A binder for this site on the DUF1217 domain-containing protein from Mesorhizobium faces a mixed chemical problem. It must cover aromatic and aliphatic side chains while accommodating the charged residues and exposed loop backbone among them, all of which are costly to strip of water. Every structure and binding outcome described here is computed rather than measured.

The target sequence is: MINTYMSYNLITRDLGKSLDRVEKQPVVQRDTEYYLANITKVKTIDEFVNNPRLFNYAMKAHGLEDMTYAKAFMVKALKEGVTDPDSFANKLIDKRYAEFVKSFNFAAYGEFATTYAAAEHPVIDLYLKVNTPPNGAPSQFHIQESAYYAQNIGNVKSIDDFLHKDNERLLTYALNAIGLDDAIDDPKLIRKMLEGGIDDPKSPANVDENEKWAAFAKTFDFAGLGEAATTYNLSQRPAVDKYLRQALEEDAGAQNEGVRLALYFSRKAGEITNAYQILGDKALGTVVRTLLGLPDAVAQLDIDKQAALIESKINLEDFQDPEKLGKLMQRFTTMWEMNNPTTSPESMLVSLFQPMEFGISMDTMMAIAKMQR

The starting design, a three-helix minibinder of 69 residues, is: MKLTKKQRASQLDFFAREFRFWLKRRKAYSEEAIREFMEEYGLDSEDLPSEELKRRLKRAFKEVVRRRR

Co-folded model of the target and the binder:
Amino acid sequence: MINTYMSYNLITRDLGKSLDRVEKQPVVQRDTEYYLANITKVKTIDEFVNNPRLFNYAMKAHGLEDMTYAKAFMVKALKEGVTDPDSFANKLIDKRYAEFVKSFNFAAYGEFATTYAAAEHPVIDLYLKVNTPPNGAPSQFHIQESAYYAQNIGNVKSIDDFLHKDNERLLTYALNAIGLDDAIDDPKLIRKMLEGGIDDPKSPANVDENEKWAAFAKTFDFAGLGEAATTYNLSQRPAVDKYLRQALEEDAGAQNEGVRLALYFSRKAGEITNAYQILGDKALGTVVRTLLGLPDAVAQLDIDKQAALIESKINLEDFQDPEKLGKLMQRFTTMWEMNNPTTSPESMLVSLFQPMEFGISMDTMMAIAKMQR
Amino acid sequence: MKLTKKQRASQLDFFAREFRFWLKRRKAYSEEAIREFMEEYGLDSEDLPSEELKRRLKRAFKEVVRRRR
């Protein structure tokens, strides 16, 4: 018998490999390819919510499949955005909606919501600001250079590309926008600053006296984002990565709900700062109640009493510590197993990780597994 | 396209959870609370099962009032 902890540990000991297997499933691969090919064509909220192949994929990526038909609710969230802390999405206790709106941020970026990139749009804005006289208009030269930049910067996929002589026009534009014009003559310095990235506080860009280097390395984050540095948008590859994780969690949950809950909690743990976030999320609440050995009747208590109980018995800062989180997930899966003795999860795990050549849907695999009971 | 029974129950549970927190934030323990919540959150649209939602919110309201005793 493979218990809940062993199943969880099997998946998480090499999460990248587990996600790669999910991505290779024929239905998942087909839907992912369609999504990536088409999401950048969506220019309005109405186009988005009325395109079921794109909208349903995006909603599943954020665990919101059950809300795809609540279009007026989702449109309100998307229209109000997340910039205002009092916006509709930000007022919801369930933070998945704010994360969804942030990923499809039509409120902030309009027609560029699915194409907005730090290496493109703010650079163009800054270039025009620097090169337009007060109360004037940009010259035709600067308009033409901005159009060229917009059209071509997304093709720059590495530091080597950026420094290549064929891309000198793009590099010159970017350096001017950020105020580093003189650096065009020092490609070794530019390479040093970009290779070090922005994540390490001791990187060359971060420690340099000229703060413009940190801004430049953050804008063109090849060190952190690789080939996606100039096109990075939360609605593109990052949304696909969320979708793949959701698919992995659903496949695991079809065999053992405790494994799904553990994977979900471990993914959300770093975002938890108070007990009300746990109580506002059914899955997080289930994990914490199980961890604490609390009977279901605790959910009958006033919400403030429930929050106080959680905070008295659990140090929420432990969720930020990978070692402590690992021990908590071991305890959760053990207690889940005691409360919910599994049937053999091997039959479901074989179904989840079996290569599929025929495009058999995940729903079909689940139906077959149910019939085998 | 229609929601399954399970998906509909999940949707109603979500709104009930948000309503419980809204009640606490507003301290709005009156019979008008359900109408106010539904208007503020745009839940009176044809996209949602409005009567089923109202019944679910009424149950949540009663539970909140009872638990405050």

The first candidate carries F61→L in binder helix 3, where the phenylalanine makes no lasting contact with the target. With this substitution, the binder is predicted to bind less strongly, and it cannot be placed reliably on the target. The ring may support the binder's own fold, since no lost contact explains the result. The starting design remains the current lead.

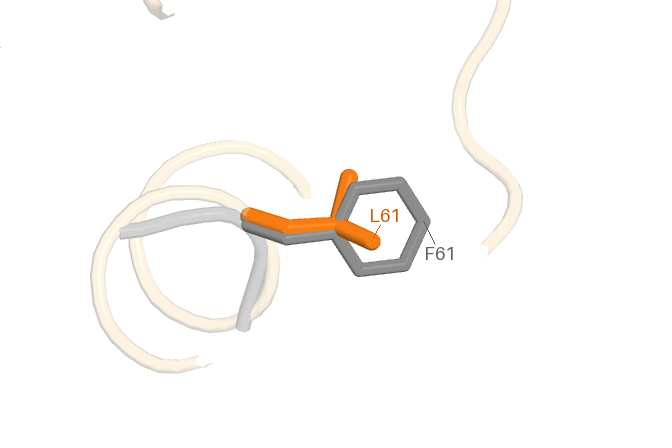
F61→L has no target residue near enough to draw; in the close-ups, old side chains are gray, new ones orange and target residues blue. Each close-up shows one of several predicted models, with close polar atoms joined by dashes; some don't hold up in repeat predictions, and the text doesn't count them.

Next comes L3→V + R25→L. L3, in the binder's opening loop, rests against target Y69, while R25 in helix 1 grazes target K91 and I93. For predicted binding, the pair is highly detrimental. No dependable binding arrangement emerges. Valine's shorter reach or the loss of arginine's polar tip could be responsible.

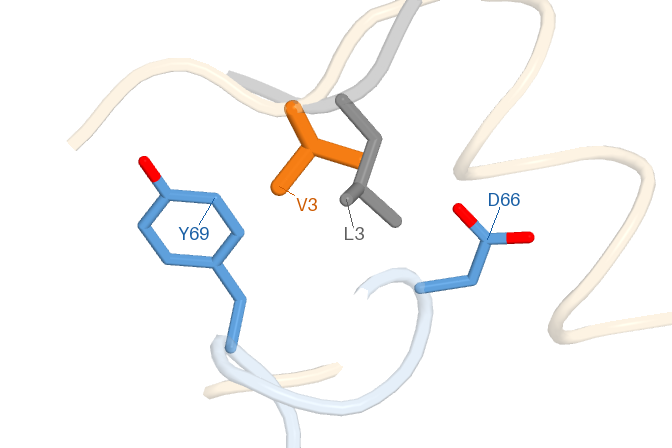
L3→V, shown with target D66 and Y69.

The candidate K6→R + S10→A + R67→A alters two helices. In helix 1, K6 has no regular partner and S10 hydrogen-bonds to target D66. In helix 3, R67 lies against target Q300 and L301 and bonds to the Q300 backbone. When these substitutions enter the binder, predicted affinity rises, and this becomes the current lead. R6 forms a salt bridge with target D66, A10 still touches D66, and A67 meets target D302. Binder D47 also gains a hydrogen bond to the backbone of target K71. The new charge pair plausibly helps, although no substitution can be credited alone.

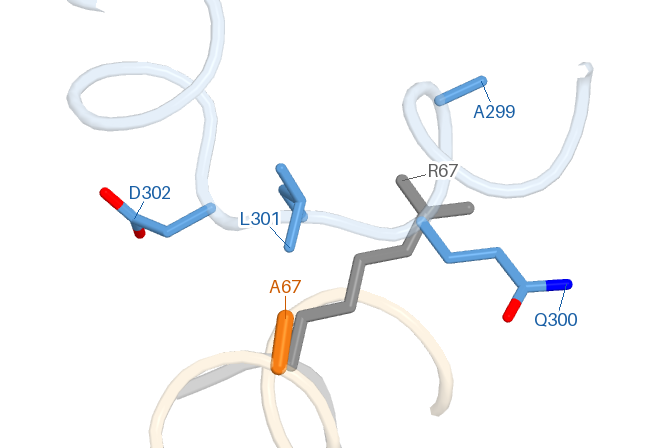
R67→A, shown with target A299, Q300, L301 and D302.

R17→P replaces a helix 1 residue that leans on target G280 and K282. The variant is expected to bind less strongly than the current lead and is set aside. Proline makes no persistent target contact, and despite some gains elsewhere, binder Q11 loses its hold on target D66 and M67, as does binder F21 on target L279. Lacking an amide hydrogen, proline probably also disturbs the helix.

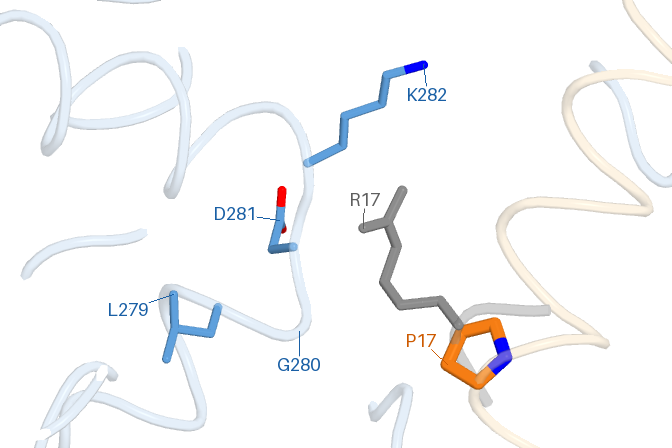
R17→P, shown with target L279, G280, D281 and K282.

R6→Y exchanges the arginine paired with target D66 for an aromatic residue. The computed verdict is much worse binding, so R6 stays. Tyrosine finds no steady partner, which suggests that this acidic spot is better served by a positive charge.

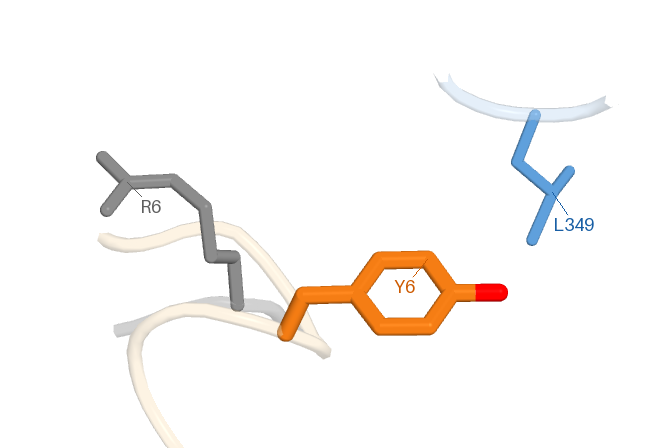
R6→Y, with the earlier binder overlaid on the new pose and target L349 drawn.

In D13→Q + E18→A, helix 1 gives up two carboxylates. D13 only brushes target K282, whereas E18 lies against target L92 and I93 and hydrogen-bonds to the backbone of I93 and D94. Assessed for binding, the variant is predicted to be far weaker than the current lead. The binder adopts a different pose, with Q13 at target F112 and H121 and A18 just reaching target I143. Losing the backbone bonds of E18 is a likely cause, though D13→Q may contribute.

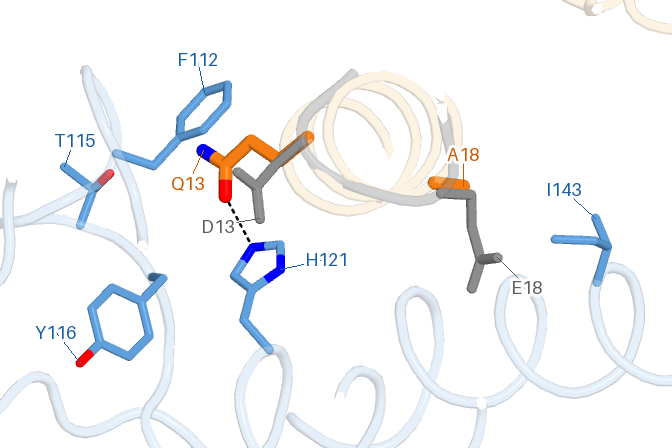
D13→Q + E18→A, with the earlier binder overlaid on the new pose near target F112, H121 and I143.

K24→H + A67→R changes the helix 1 lysine that forms a salt bridge with target D304, and restores arginine where alanine touches target D302. Edited this way, the binder is expected to bind much less strongly, and neither change is kept. H24 touches target Y276 and I303 and hydrogen-bonds to D304, while R67 bonds to the backbone of target A299. A mostly neutral histidine may be a poor replacement for a full charge, but the arginine could share the blame.

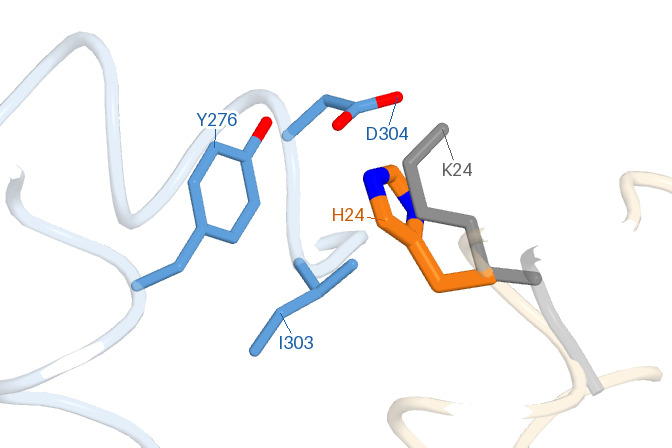
K24→H, shown with target Y276, I303 and D304.

The next candidate is R20→V + F21→W + D47→Q. In helix 1, R20 skims target I303, and F21 nestles among target I93, Y276, L279, G280 and I303. Loop residue D47 hydrogen-bonds to the backbone of target K71 and A72. For modelled binding, the combination is strongly detrimental, and the current lead stands. The complex has no well-defined geometry. Tryptophan may overfill the pocket, or glutamine may hold the backbone less well than aspartate.

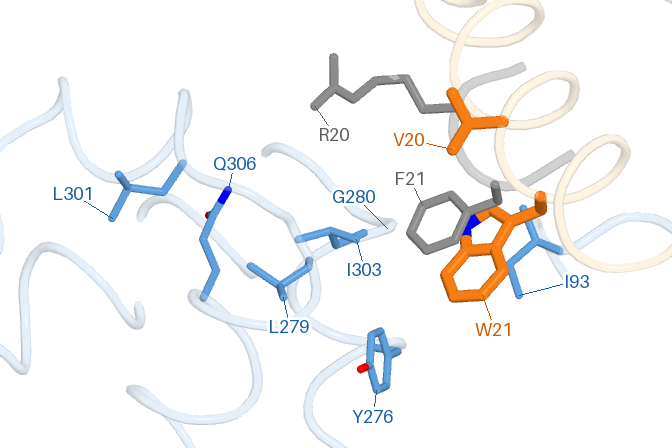
R20→V + F21→W, shown with target residues including I93, Y276, L279 and I303.

L48→V + S50→Q involves a loop leucine that rests on target A70 and a helix 3 serine with no stable target contact. With both substitutions in place, predicted affinity rises, and they join the current lead. V48 scarcely reaches A70, and Q50 has no partner on the target. Elsewhere, binder K24 adds a salt bridge to target D302 and binder Y41 reaches target F73, although binder Q11 loses a hydrogen bond. The benefit may come indirectly, from a small change in how the binder sits.

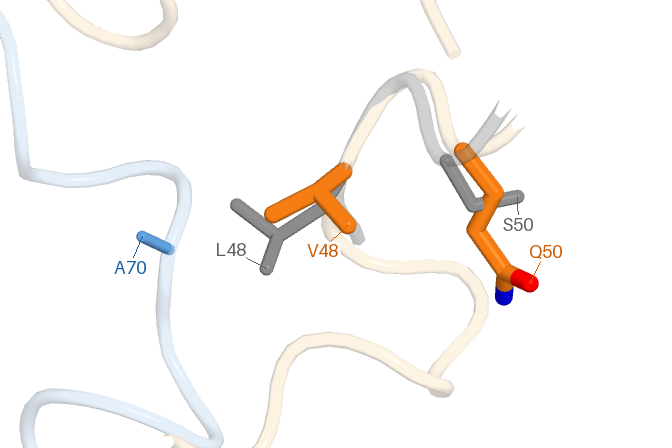
L48→V + S50→Q, shown with target A70.

E18→D + K24→H + D47→H alters three polar positions. E18 bonds to the backbone of target I93 and D94, K24 pairs with target D302 and D304, and D47 bonds to the backbone of target A72. This variant is predicted to bind far less strongly and is dropped. No credible pose is found. Aspartate may be too short at position 18, and the histidines probably cannot replace the charges they displace.

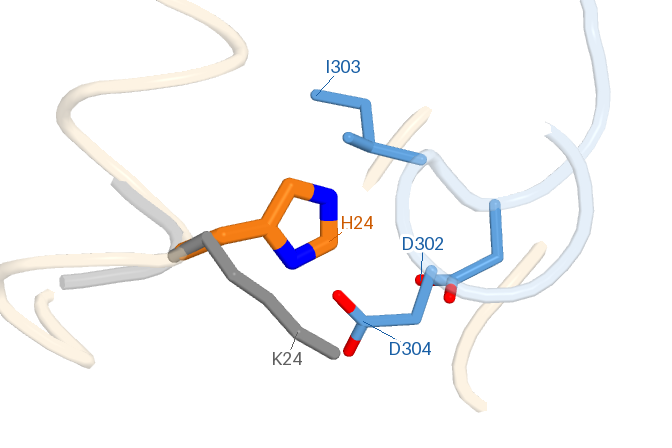
K24→H, with the variant overlaid on the earlier pose beside target D302, I303 and D304.

In F15→M + E40→G, the helix 1 phenylalanine presses against target M67 and F73, and the helix 2 glutamate pairs with target K91. The predicted verdict is sharply worsened binding, leaving the current lead unchanged. The binder's placement becomes uncertain. Methionine lacks the flat ring, while glycine removes a charge and may loosen its helix, so either could account for the loss.

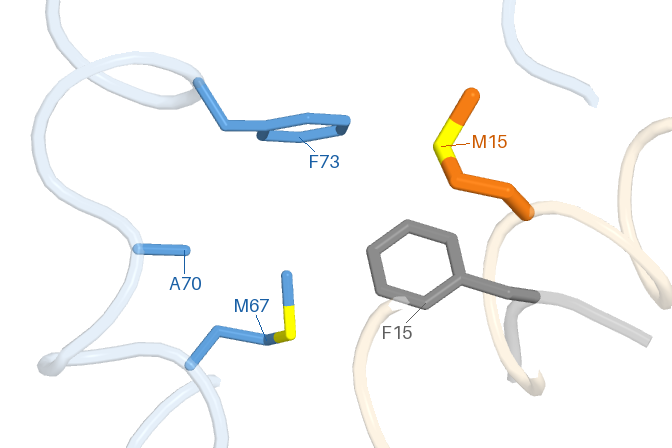
F15→M, shown with target M67, A70 and F73.

E18→K reverses the charge of the residue bonded to the backbone of target I93 and D94. Compared with the current lead, the variant is computed to bind far less strongly, so glutamate is retained. Again no reliable pose results, and here the effect belongs to position 18 alone. Backbone NH groups need a hydrogen-bond acceptor, which probably explains why lysine cannot serve.

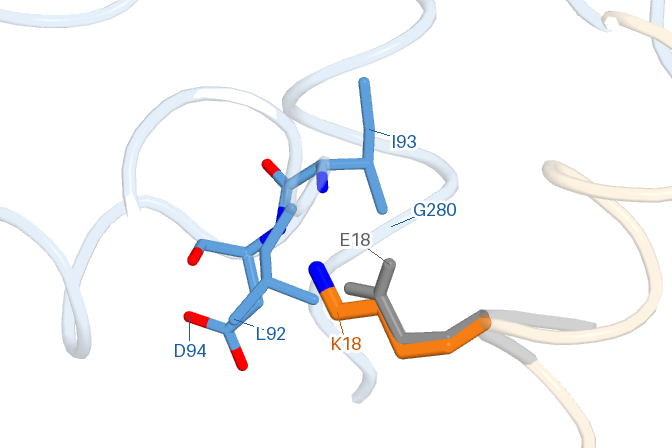
E18→K, with the variant overlaid on the earlier pose beside target L92, I93, D94 and G280.

S45→N changes a loop residue in marginal contact with target A72. So edited, the binder is predicted to bind more strongly and becomes the current lead. N45 touches A72 just as lightly, while binder R20 settles against target I303. The local contacts do not explain the gain.

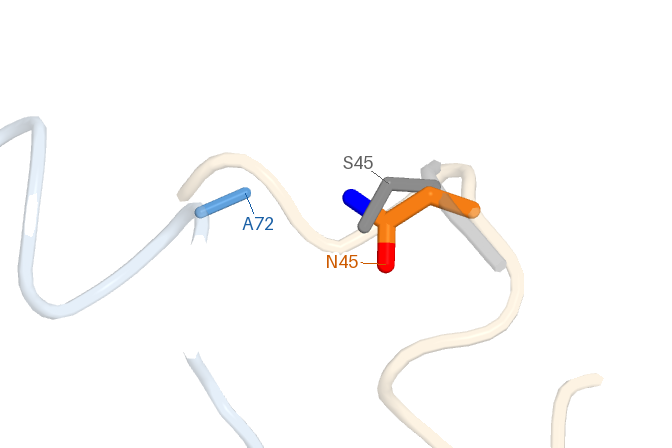
S45→N, shown with target A72.

Q11→L + R17→L places two leucines in helix 1, where Q11 contacts target M67 and R17 contacts target G280 and K282. For predicted binding, the pair is severely detrimental, and it is not adopted. L11 hardly reaches M67, and L17 keeps only G280. Binder E18 and R25 also lose hydrogen bonds to the backbone of target D94 and K91, respectively. Branched leucines may lack the reach and polarity these positions need.

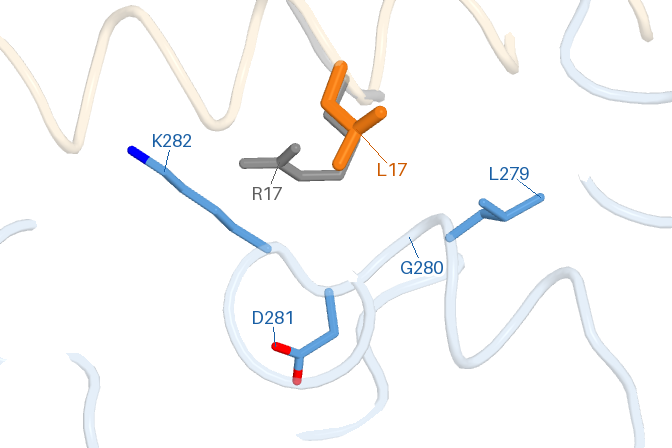
R17→L, shown with target L279, G280, D281 and K282.

The best design overall carries K6→R + S10→A + S45→N + L48→V + S50→Q + R67→A. It is predicted to bind far better than the starting design, with a confidently modelled interface.

Its sequence is: MKLTKRQRAAQLDFFAREFRFWLKRRKAYSEEAIREFMEEYGLDNEDVPQEELKRRLKRAFKEVVRARR

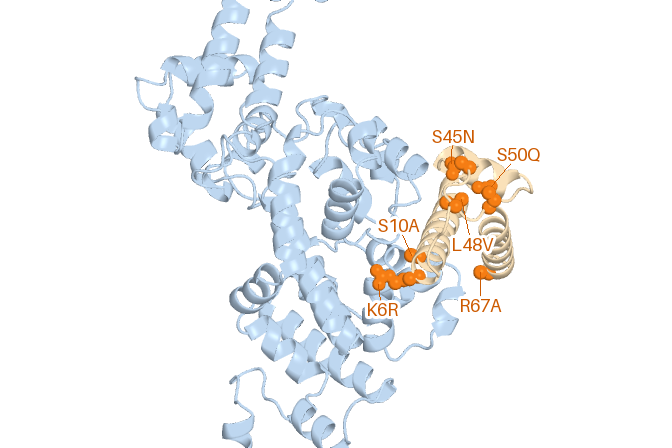
The final complex, with the target pale blue, the binder pale orange and side chains that differ from the start as orange spheres.

The predictions favor an interface carried mainly by binder helix 1. Aromatic F14 and F15 cover target M67 and F73, helped at F73 by Y41 from helix 2, while binder F21 fills the pocket around target I93, Y276 and I303. Glutamate at binder position 18 and aspartate at 47 engage exposed target backbone, with the firmer evidence for E18.

Around this center, the predictions favor complementary charges: binder R6 against target E65 and D66, binder K24 against target D302 and D304, and binder D13 and E40 against target K282 and K91, respectively. Long polar side chains suit binder positions 11 and 17, and alanine suffices at 10 and 67. The clearest things to avoid in the binder are tyrosine at 6, proline at 17, lysine at 18 and leucine at 61, even though that last position lies off the interface. Histidine at 24, tryptophan at 21 and methionine at 15 also appear unfavorable, but were tried only alongside other substitutions.